The target was the ethanolamine utilization protein EutQ from Alphaproteobacteria: MRAVEHFPYRDLPLIRCEVPGGATRIARVVNASNSRHMGGGIEMAENVRYQWTTLYDEILFIHKGSMLVRTQGRELELGPGDILWLPEGAELDYDFTGRACEYFYALHPFDWAAKHGMKEP

The starting design was a 74-residue minibinder: MYVIYLDLDPKELKEFKKNPKKLLKKYVKKHEDDEEEAKELLKAISYMPPNYQKRIFEYKDDDGNLRYYVIVQF

The two are predicted to dock like this:
Amino acid sequence: MRAVEHFPYRDLPLIRCEVPGGATRIARVVNASNSRHMGGGIEMAENVRYQWTTLYDEILFIHKGSMLVRTQGRELELGPGDILWLPEGAELDYDFTGRACEYFYALHPFDWAAKHGMKEP
Amino acid sequence: MYVIYLDLDPKELKEFKKNPKKLLKKYVKKHEDDEEEAKELLKAISYMPPNYQKRIFEYKDDDGNLRYYVIVQF
Repeated sequence: MRAVEHFPYRDLPLIRCEVPGGATRIARVVNASNSRHMGGGIEMAENVRYQWTTLYDEILFIHKGSMLVRTQGRELELGPGDILWLPEGAELDYDFTGRACEYFYALHPFDWAAKHGMKEP
Repeated sequence: MYVIYLDLDPKELKEFKKNPKKLLKKYVKKHEDDEEEAKELLKAISYMPPNYQKRIFEYKDDDGNLRYYVIVQF
């Protein structure tokens, strides 16, 4: 029987990635070690901008701050309480320029990277 | 697992997108001072799968020029 686990916000196992002028941090607390289907956790970003194409289905919930997402010819501004649905294959421009954002994410499948011969960033 | 960090201008990013392995090999030859590490990386890049992980971060340098910080993982 797999354990029910609690991940206190102030003790999140954040992995930091620094880039010129900014950073991202991610705690992938639901992963291959404890899940059969979903991946999930908290991601934080400040003063970065990057493009990404999903290889999974994903839902985001904005906890703090704001972000801009450009996709499908649209520009979406997301703030606290907003939900973003990202189907597999979505092409995204994540823009945190001049701002910071923290969001919960959940995705499926948890092993998307392995299925593509990759390792999660 | 290999991780390569690149700092590219727009022309170099275009080259990277057109032929990732070629640009990566050129970058390693130009920037890796350790001969044995360079040799190992060049060999590894030759076997890099086409669906390798990359993250492309856009930024402006101190002069306002557009640049890209690229993280390649495979």

The site on EutQ comprised a strand around Val48 to Trp52, the neighbouring Val19 and Pro20, and the tail from His116 to Pro121. The binder approached it mainly with its second strand, which held Gln53, Arg55, Phe57 and Glu58. All structures and changes in binding described here were predicted by computation, and none was checked by measurement. Each variant was compared with the parent sequence, meaning the best design up to that point.

## Phenylalanine 74 to leucine

When phenylalanine 74 was swapped to leucine, the predicted complex was about as tight as before. This residue ended the binder's third strand, and neither the aromatic ring nor the smaller leucine made steady contact with the target. The swap was not kept.

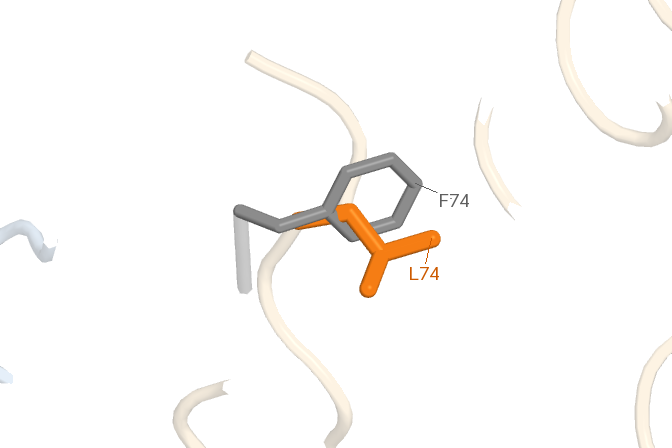
Phenylalanine 74 to leucine, with no target residue near enough to draw; close-ups show old side chains in gray, new ones in orange and target residues in blue. Dashes in these pictures mark polar contacts in a single prediction; only those that persist from model to model count as bonds in the text.

## Arginine 55 to valine

The arginine 55 to valine variant was predicted to bind about as tightly as the parent sequence. Arginine had rested against the target's Pro121, whereas valine met its Trp52 in a different binding pose. One nonpolar contact may simply have replaced another, and arginine stayed.

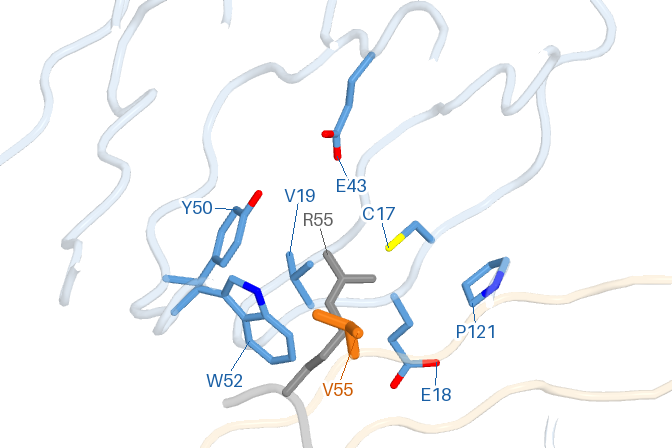
Arginine 55 to valine, with target residues including Tyr50, Trp52 and Pro121.

## Tyrosine 52 to alanine

After tyrosine 52 was changed to alanine, predicted affinity held. Both residues only grazed the target's Met118 from a binder loop, so the ring seemed to contribute little in this setting. The parent sequence was retained.

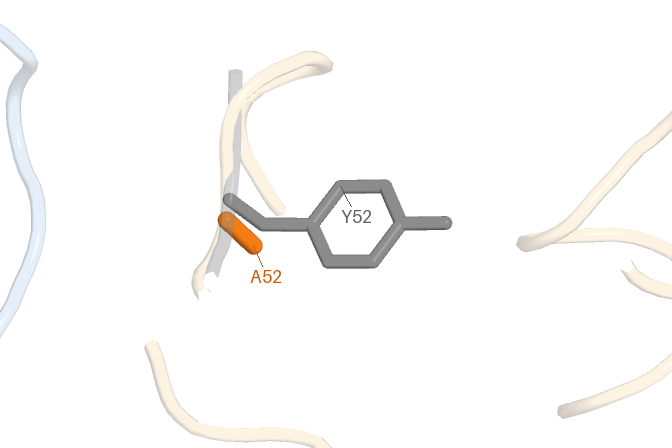
Tyrosine 52 to alanine, with no target residue close enough to be shown.

## Swaps at positions 1, 58 and 74

When methionine 1 to glycine, glutamate 58 to isoleucine and phenylalanine 74 to leucine were introduced together, the predicted complex was far weaker, with no reliable pose. The binder's Met1 had touched the target's Lys119, while its Glu58 had held the target's Arg49 through a backbone hydrogen bond, packing and a salt bridge. Losing that charge pair was a plausible cause, but this variant alone could not separate the swaps. All were discarded.

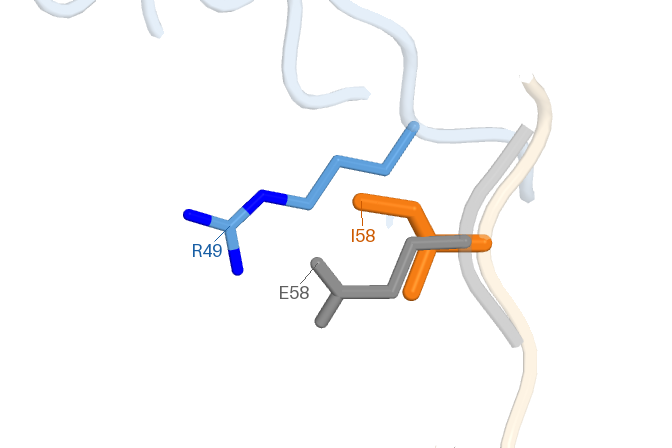
Glutamate 58 to isoleucine beside the target's Arg49, with the variant laid onto the parent's pose.

## Glutamine 53 to arginine

The glutamine 53 to arginine variant was predicted to bind less tightly than the parent sequence and was dropped. Glutamine had lain against the target's Trp52, Met118 and Pro121. Arginine lost the Met118 contact and the pose shifted, suggesting that a long, charged side chain suited these largely nonpolar surroundings poorly.

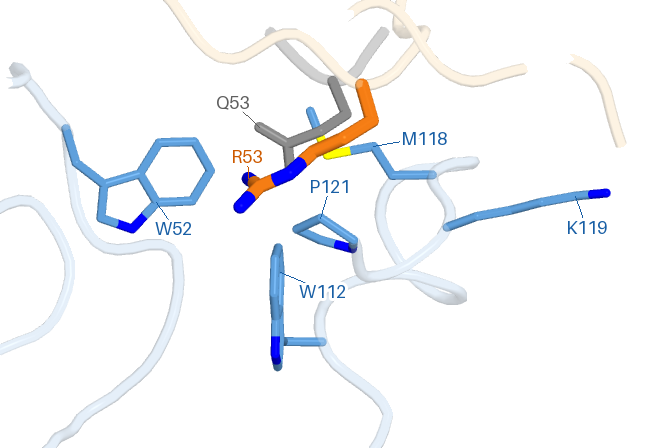
Glutamine 53 to arginine among the target's Trp52, Trp112, Met118, Lys119 and Pro121.

## Glutamine 53 to histidine

With glutamine 53 changed to histidine, computed affinity stayed about level. Histidine only brushed the target's Trp52 and Met118, and the binder's Arg55 came away from the target's Pro121. The thinner contacts did not explain the unchanged outcome. Glutamine remained.

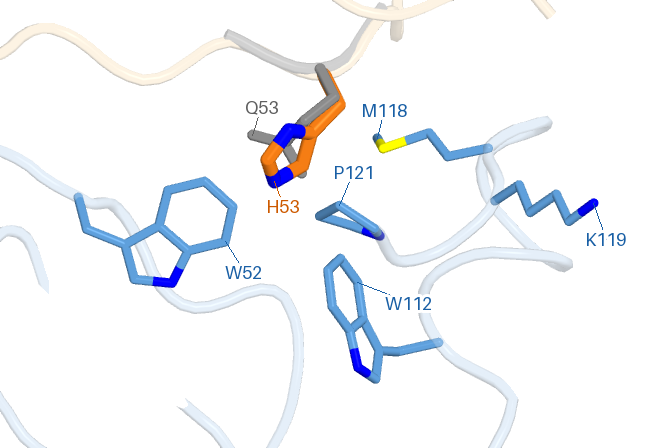
Glutamine 53 to histidine, with the target's Trp52, Trp112, Met118, Lys119 and Pro121.

## Tyrosine 69 to histidine

Swapping tyrosine 69 to histidine made the predicted complex far weaker, and the binder could no longer be placed with confidence. From the third strand, tyrosine had covered the target's Val19 and Pro20. A smaller, more polar ring probably could not shield this hydrophobic patch as well, and the swap was rejected.

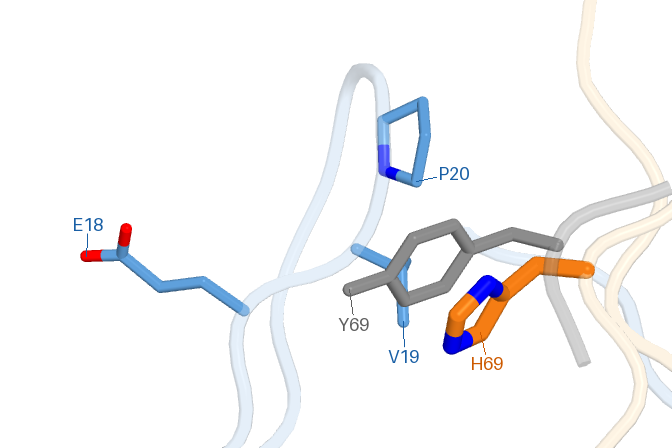
Tyrosine 69 to histidine next to the target's Glu18, Val19 and Pro20.

## Swaps at positions 54, 73 and 74

The variant combining lysine 54 to alanine, glutamine 73 to glycine and phenylalanine 74 to leucine was predicted to bind more tightly, and it became the parent sequence. Binder position 54 grazed the target's Trp52 both before and after. Gln73 had only skimmed the target's tail, but Gly73 formed a backbone hydrogen bond with the target's Lys119, which Leu74 now touched lightly.

The binder's Pro49 and Tyr52 also settled against the target's Gly117 and Met118, respectively. Its Gln53 left the target's Met118 and Pro121 and bonded to the backbone of the target's Thr53, while its Asn51 lost a hydrogen bond to the target's His116. Glycine may have let the two backbones approach, but no single swap could be credited.

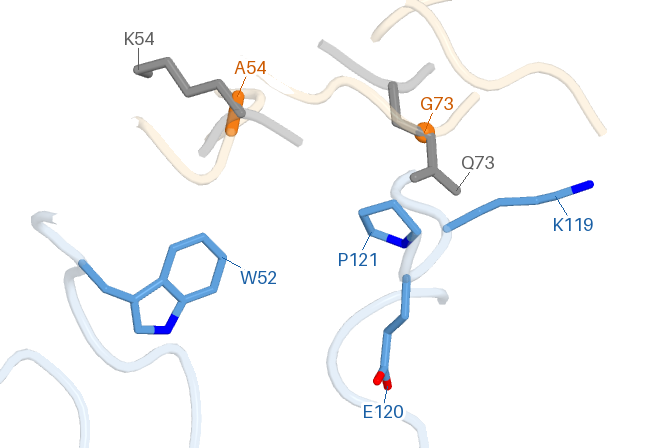
Glutamine 73 to glycine and lysine 54 to alanine, with the target's Trp52, Lys119, Glu120 and Pro121.

## Methionine 1 to glycine

As a result of swapping methionine 1 to glycine, predicted affinity increased, and the change was carried forward. Contact between this position and the target's Lys119 faded. However, the binder's Arg55 gained hydrogen bonds to the target's Thr24 and Pro121 backbone, and its Ile56 met the target's Gln51. Removing bulk near the tail may have let the second strand seat better.

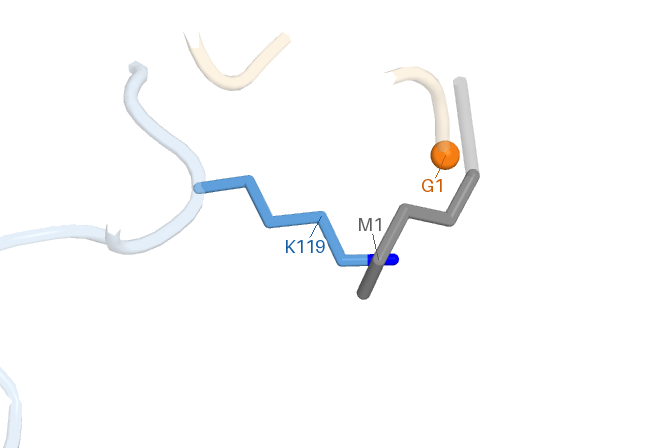
Methionine 1 to glycine near the target's Lys119.

## Glutamine 53 to histidine in the updated parent

When glutamine 53 to histidine was introduced into the updated parent sequence, the modelled complex was essentially no tighter or weaker. Histidine kept glutamine's contacts with the target's Trp52, Thr53 and Leu55, bonded to the Thr53 backbone, and also reached Trp112 and Met118. Meanwhile, the binder's Ile56 stopped packing against the target's Gln51. Touching more residues brought no clear gain, and the swap was left out.

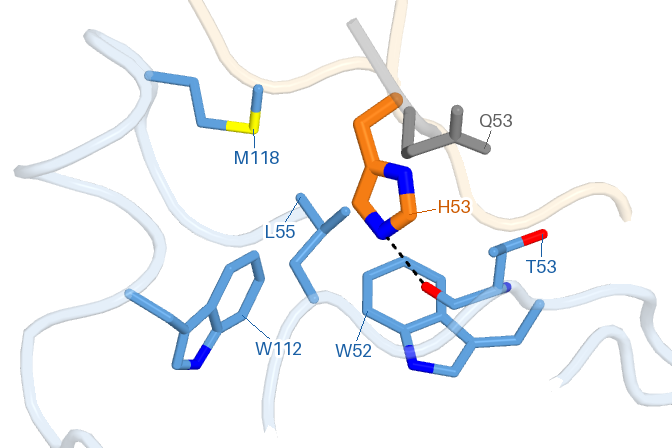
Glutamine 53 to histidine among the target's Trp52, Thr53, Leu55, Trp112 and Met118.

## Glutamate 58 to isoleucine

The glutamate 58 to isoleucine variant was predicted to bind far less tightly than the parent sequence and had no dependable pose. Isoleucine favors strands, but it could not replace the salt bridge to the target's Arg49. This swap was therefore the likely source of the earlier failure at positions 1, 58 and 74. Glutamate stayed.

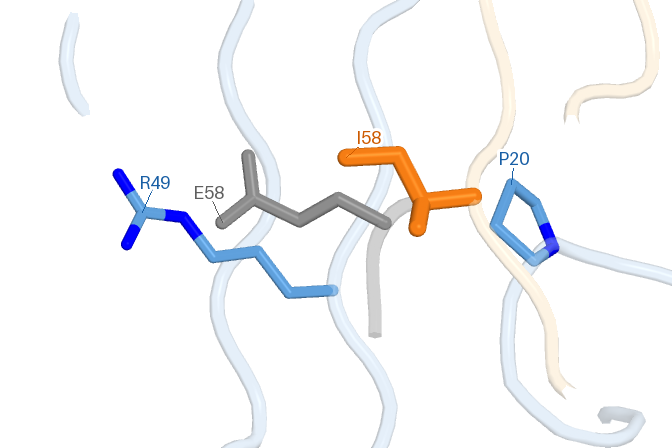
Glutamate 58 to isoleucine, with the target's Pro20 and Arg49.

## Glutamine 53 to alanine

Changing glutamine 53 to alanine raised predicted affinity and gave a new parent sequence. Glutamine had contacted the target's Trp52, Thr53 and Leu55, whereas alanine nestled against its Trp52, Trp112 and Pro121. The binder's Arg55 gave up its packing against the target's Pro121. A methyl group probably fitted among the three rings without the cost of burying polar atoms.

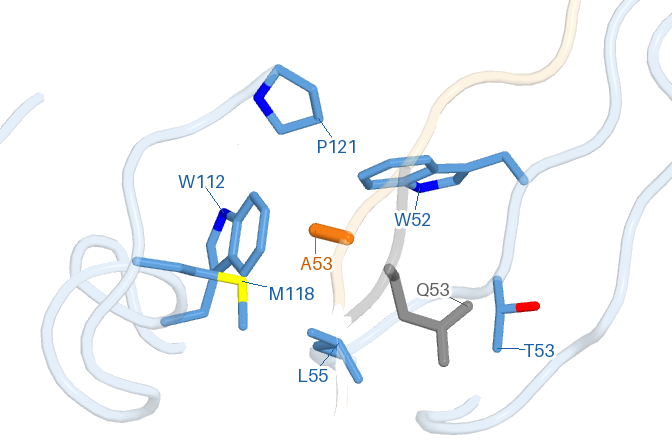
Glutamine 53 to alanine, with target residues including Trp52, Trp112 and Pro121.

## Glutamate 58 to isoleucine alongside Ala53

When glutamate 58 to isoleucine was introduced into the Ala53 parent sequence, the predicted complex was again far weaker, with no trustworthy pose. The gain at position 53 apparently could not make up for losing glutamate's hold on the target's Arg49. The swap was discarded.

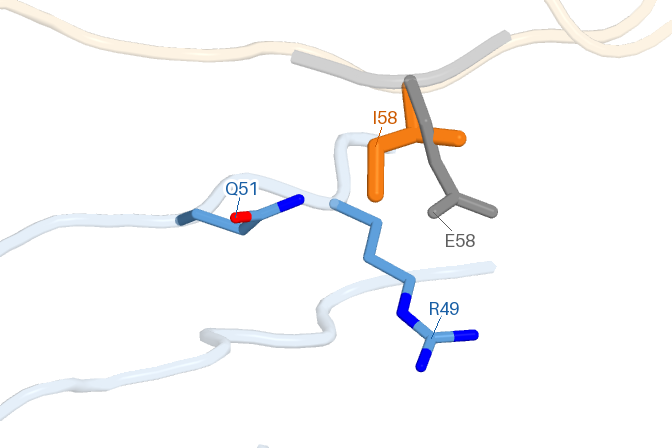
Glutamate 58 to isoleucine near the target's Arg49 and Gln51, with the variant overlaid on the parent's pose.

## Tyrosine 47 to glycine

The tyrosine 47 to glycine variant was expected to bind about as tightly as the parent sequence. Neither residue, in the binder's third helix, made lasting contact with the target, which probably explained why so large a deletion mattered so little. Tyrosine was kept.

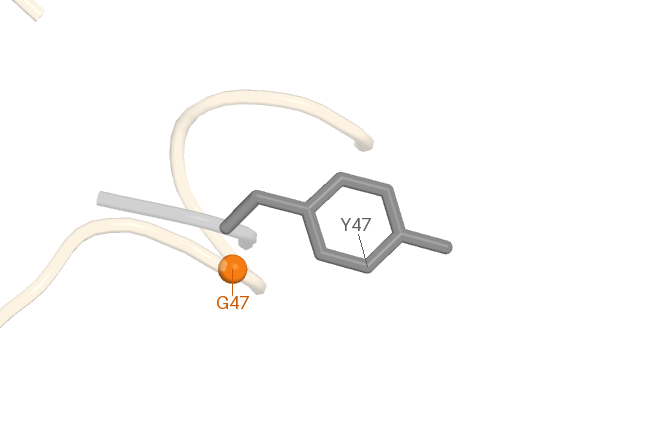
Tyrosine 47 to glycine, with no target residue within drawing range.

## Alanine 53 to glycine

As a result of swapping alanine 53 to glycine, predicted affinity decreased. Alanine's packing against the target's Trp52, Trp112 and Pro121 gave way to glancing contact with its Trp52, Leu55 and Met118. The binder's Arg55 traded its bond to the target's Pro121 backbone for a salt bridge with the target's Glu43, and the backbone bond to the target's Lys119 moved from binder Leu74 to Gly73. Glycine likely left the niche unfilled and loosened the strand, so alanine remained.

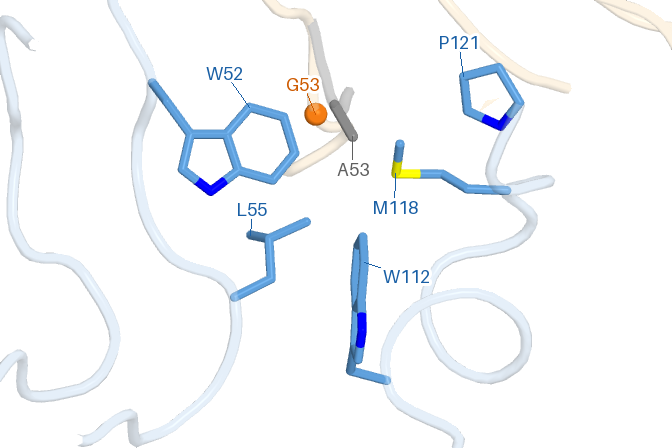
Alanine 53 to glycine amid the target's Trp52, Leu55, Trp112, Met118 and Pro121.

## Swaps at positions 58, 73 and 74

With glutamate 58 to tyrosine, glycine 73 to phenylalanine and leucine 74 to tyrosine, the predicted complex was far weaker. The binder's Tyr58 kept the backbone bond to the target's Arg49 and added hydrogen bonds to its Gln51 and Asp93, but the salt bridge was gone. Phe73 pressed against the target's Trp52 and Pro121, while Tyr74 lacked leucine's backbone bond to the target's Lys119.

The binder's Ala53 also lost the target's Trp112 and Pro121, and its Lys17 lost a hydrogen bond to the target's Gln51. The missing charge, crowding near the tail or both may have been responsible. None of the swaps was kept.

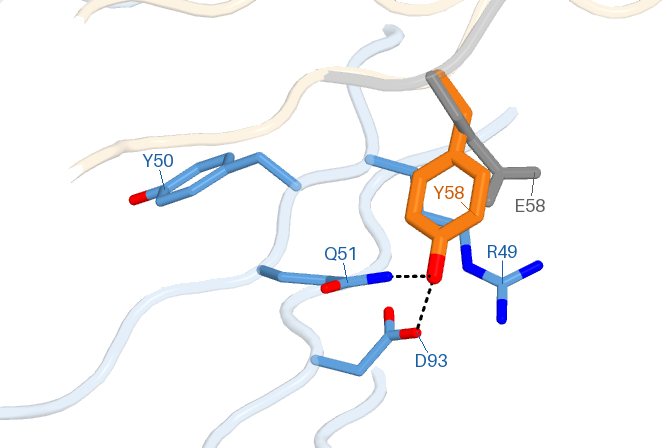
Glutamate 58 to tyrosine, with the target's Arg49, Tyr50, Gln51 and Asp93.

## Swaps at positions 56, 57 and 74

The variant carrying isoleucine 56 to histidine, phenylalanine 57 to tryptophan and leucine 74 to phenylalanine was predicted to bind far less tightly, and no convincing pose emerged. The binder's Ile56 and Leu74 had made backbone bonds to the target's Gln51 and Lys119, respectively. Its Phe57 had sat against the target's Val19, Thr24, Val48 and Tyr50. Tryptophan may have been too large there, though any of the swaps could have contributed. The variant was dropped.

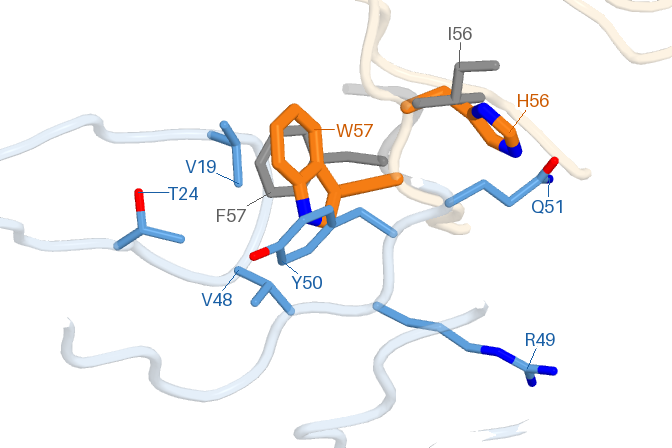
Phenylalanine 57 to tryptophan and isoleucine 56 to histidine, laid onto the parent's pose, with the target's Val19, Thr24 and Val48 to Gln51.

## Isoleucine 71 to valine

Swapping isoleucine 71 to valine lowered predicted affinity, so isoleucine stayed. Both side chains reached the target's Pro121 from the third strand, and the binder's Pro49 even gained contact with the target's Met118. The contacts did not account for the decline, although valine, one carbon smaller, may have packed less snugly.

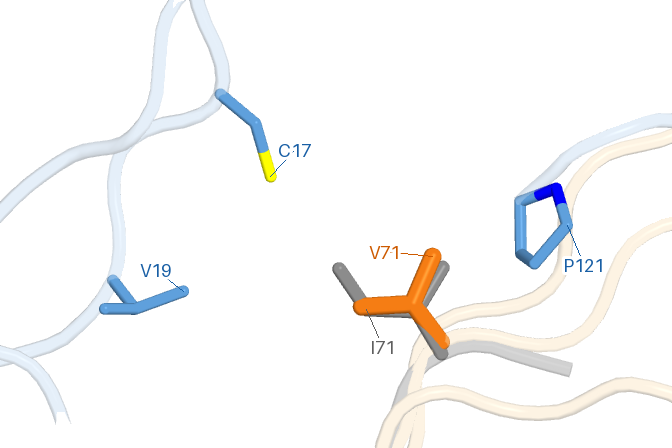
Isoleucine 71 to valine near the target's Cys17, Val19 and Pro121.

## The final design

The best design overall carried methionine 1 to glycine, glutamine 53 to alanine, lysine 54 to alanine, glutamine 73 to glycine and phenylalanine 74 to leucine. It was predicted to bind far more tightly than the starting design, with a confidently modelled interface.

Its sequence was: GYVIYLDLDPKELKEFKKNPKKLLKKYVKKHEDDEEEAKELLKAISYMPPNYAARIFEYKDDDGNLRYYVIVGL

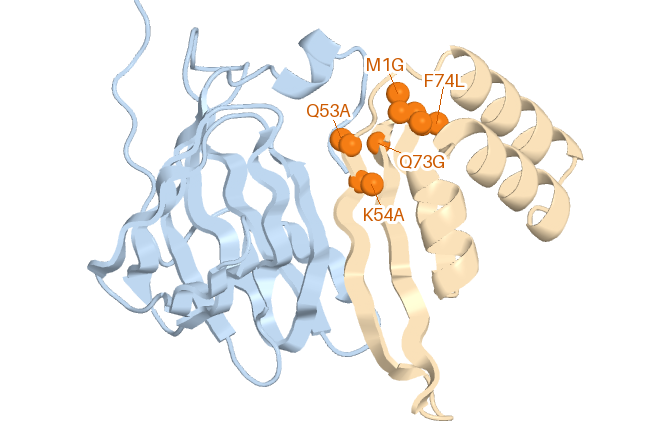
The whole final complex, with the target in pale blue, the binder in pale orange and side chains that differ from the start as orange spheres.

## What EutQ wanted from a binder

The predictions favored a binder strand paired with the target's Arg49 and Gln51 through the backbones of Glu58 and Ile56, with glutamate also supplying a salt bridge to Arg49. Beside it, the binder's Phe57, Tyr59 and Tyr69 covered the hydrophobic surface around the target's Val19 and Pro20, although Tyr59 was never varied and Phe57 never varied alone.

Near the target's tail, the predictions favored small side chains. Alanine suited binder position 53, against the target's Trp52, Trp112 and Pro121, and glycine suited position 1. Gly73, adopted together with Ala54 and Leu74, accompanied backbone pairing with the target's Lys119. Trimming had limits, since position 71 preferred isoleucine to valine.

The swaps to avoid, by these predictions, were those that removed the negative charge at binder position 58, put histidine at 69, or placed arginine or glycine at 53. Combinations that added bulky rings at 57, 73 or 74 also fared poorly, though the individual effects of those rings remained unresolved.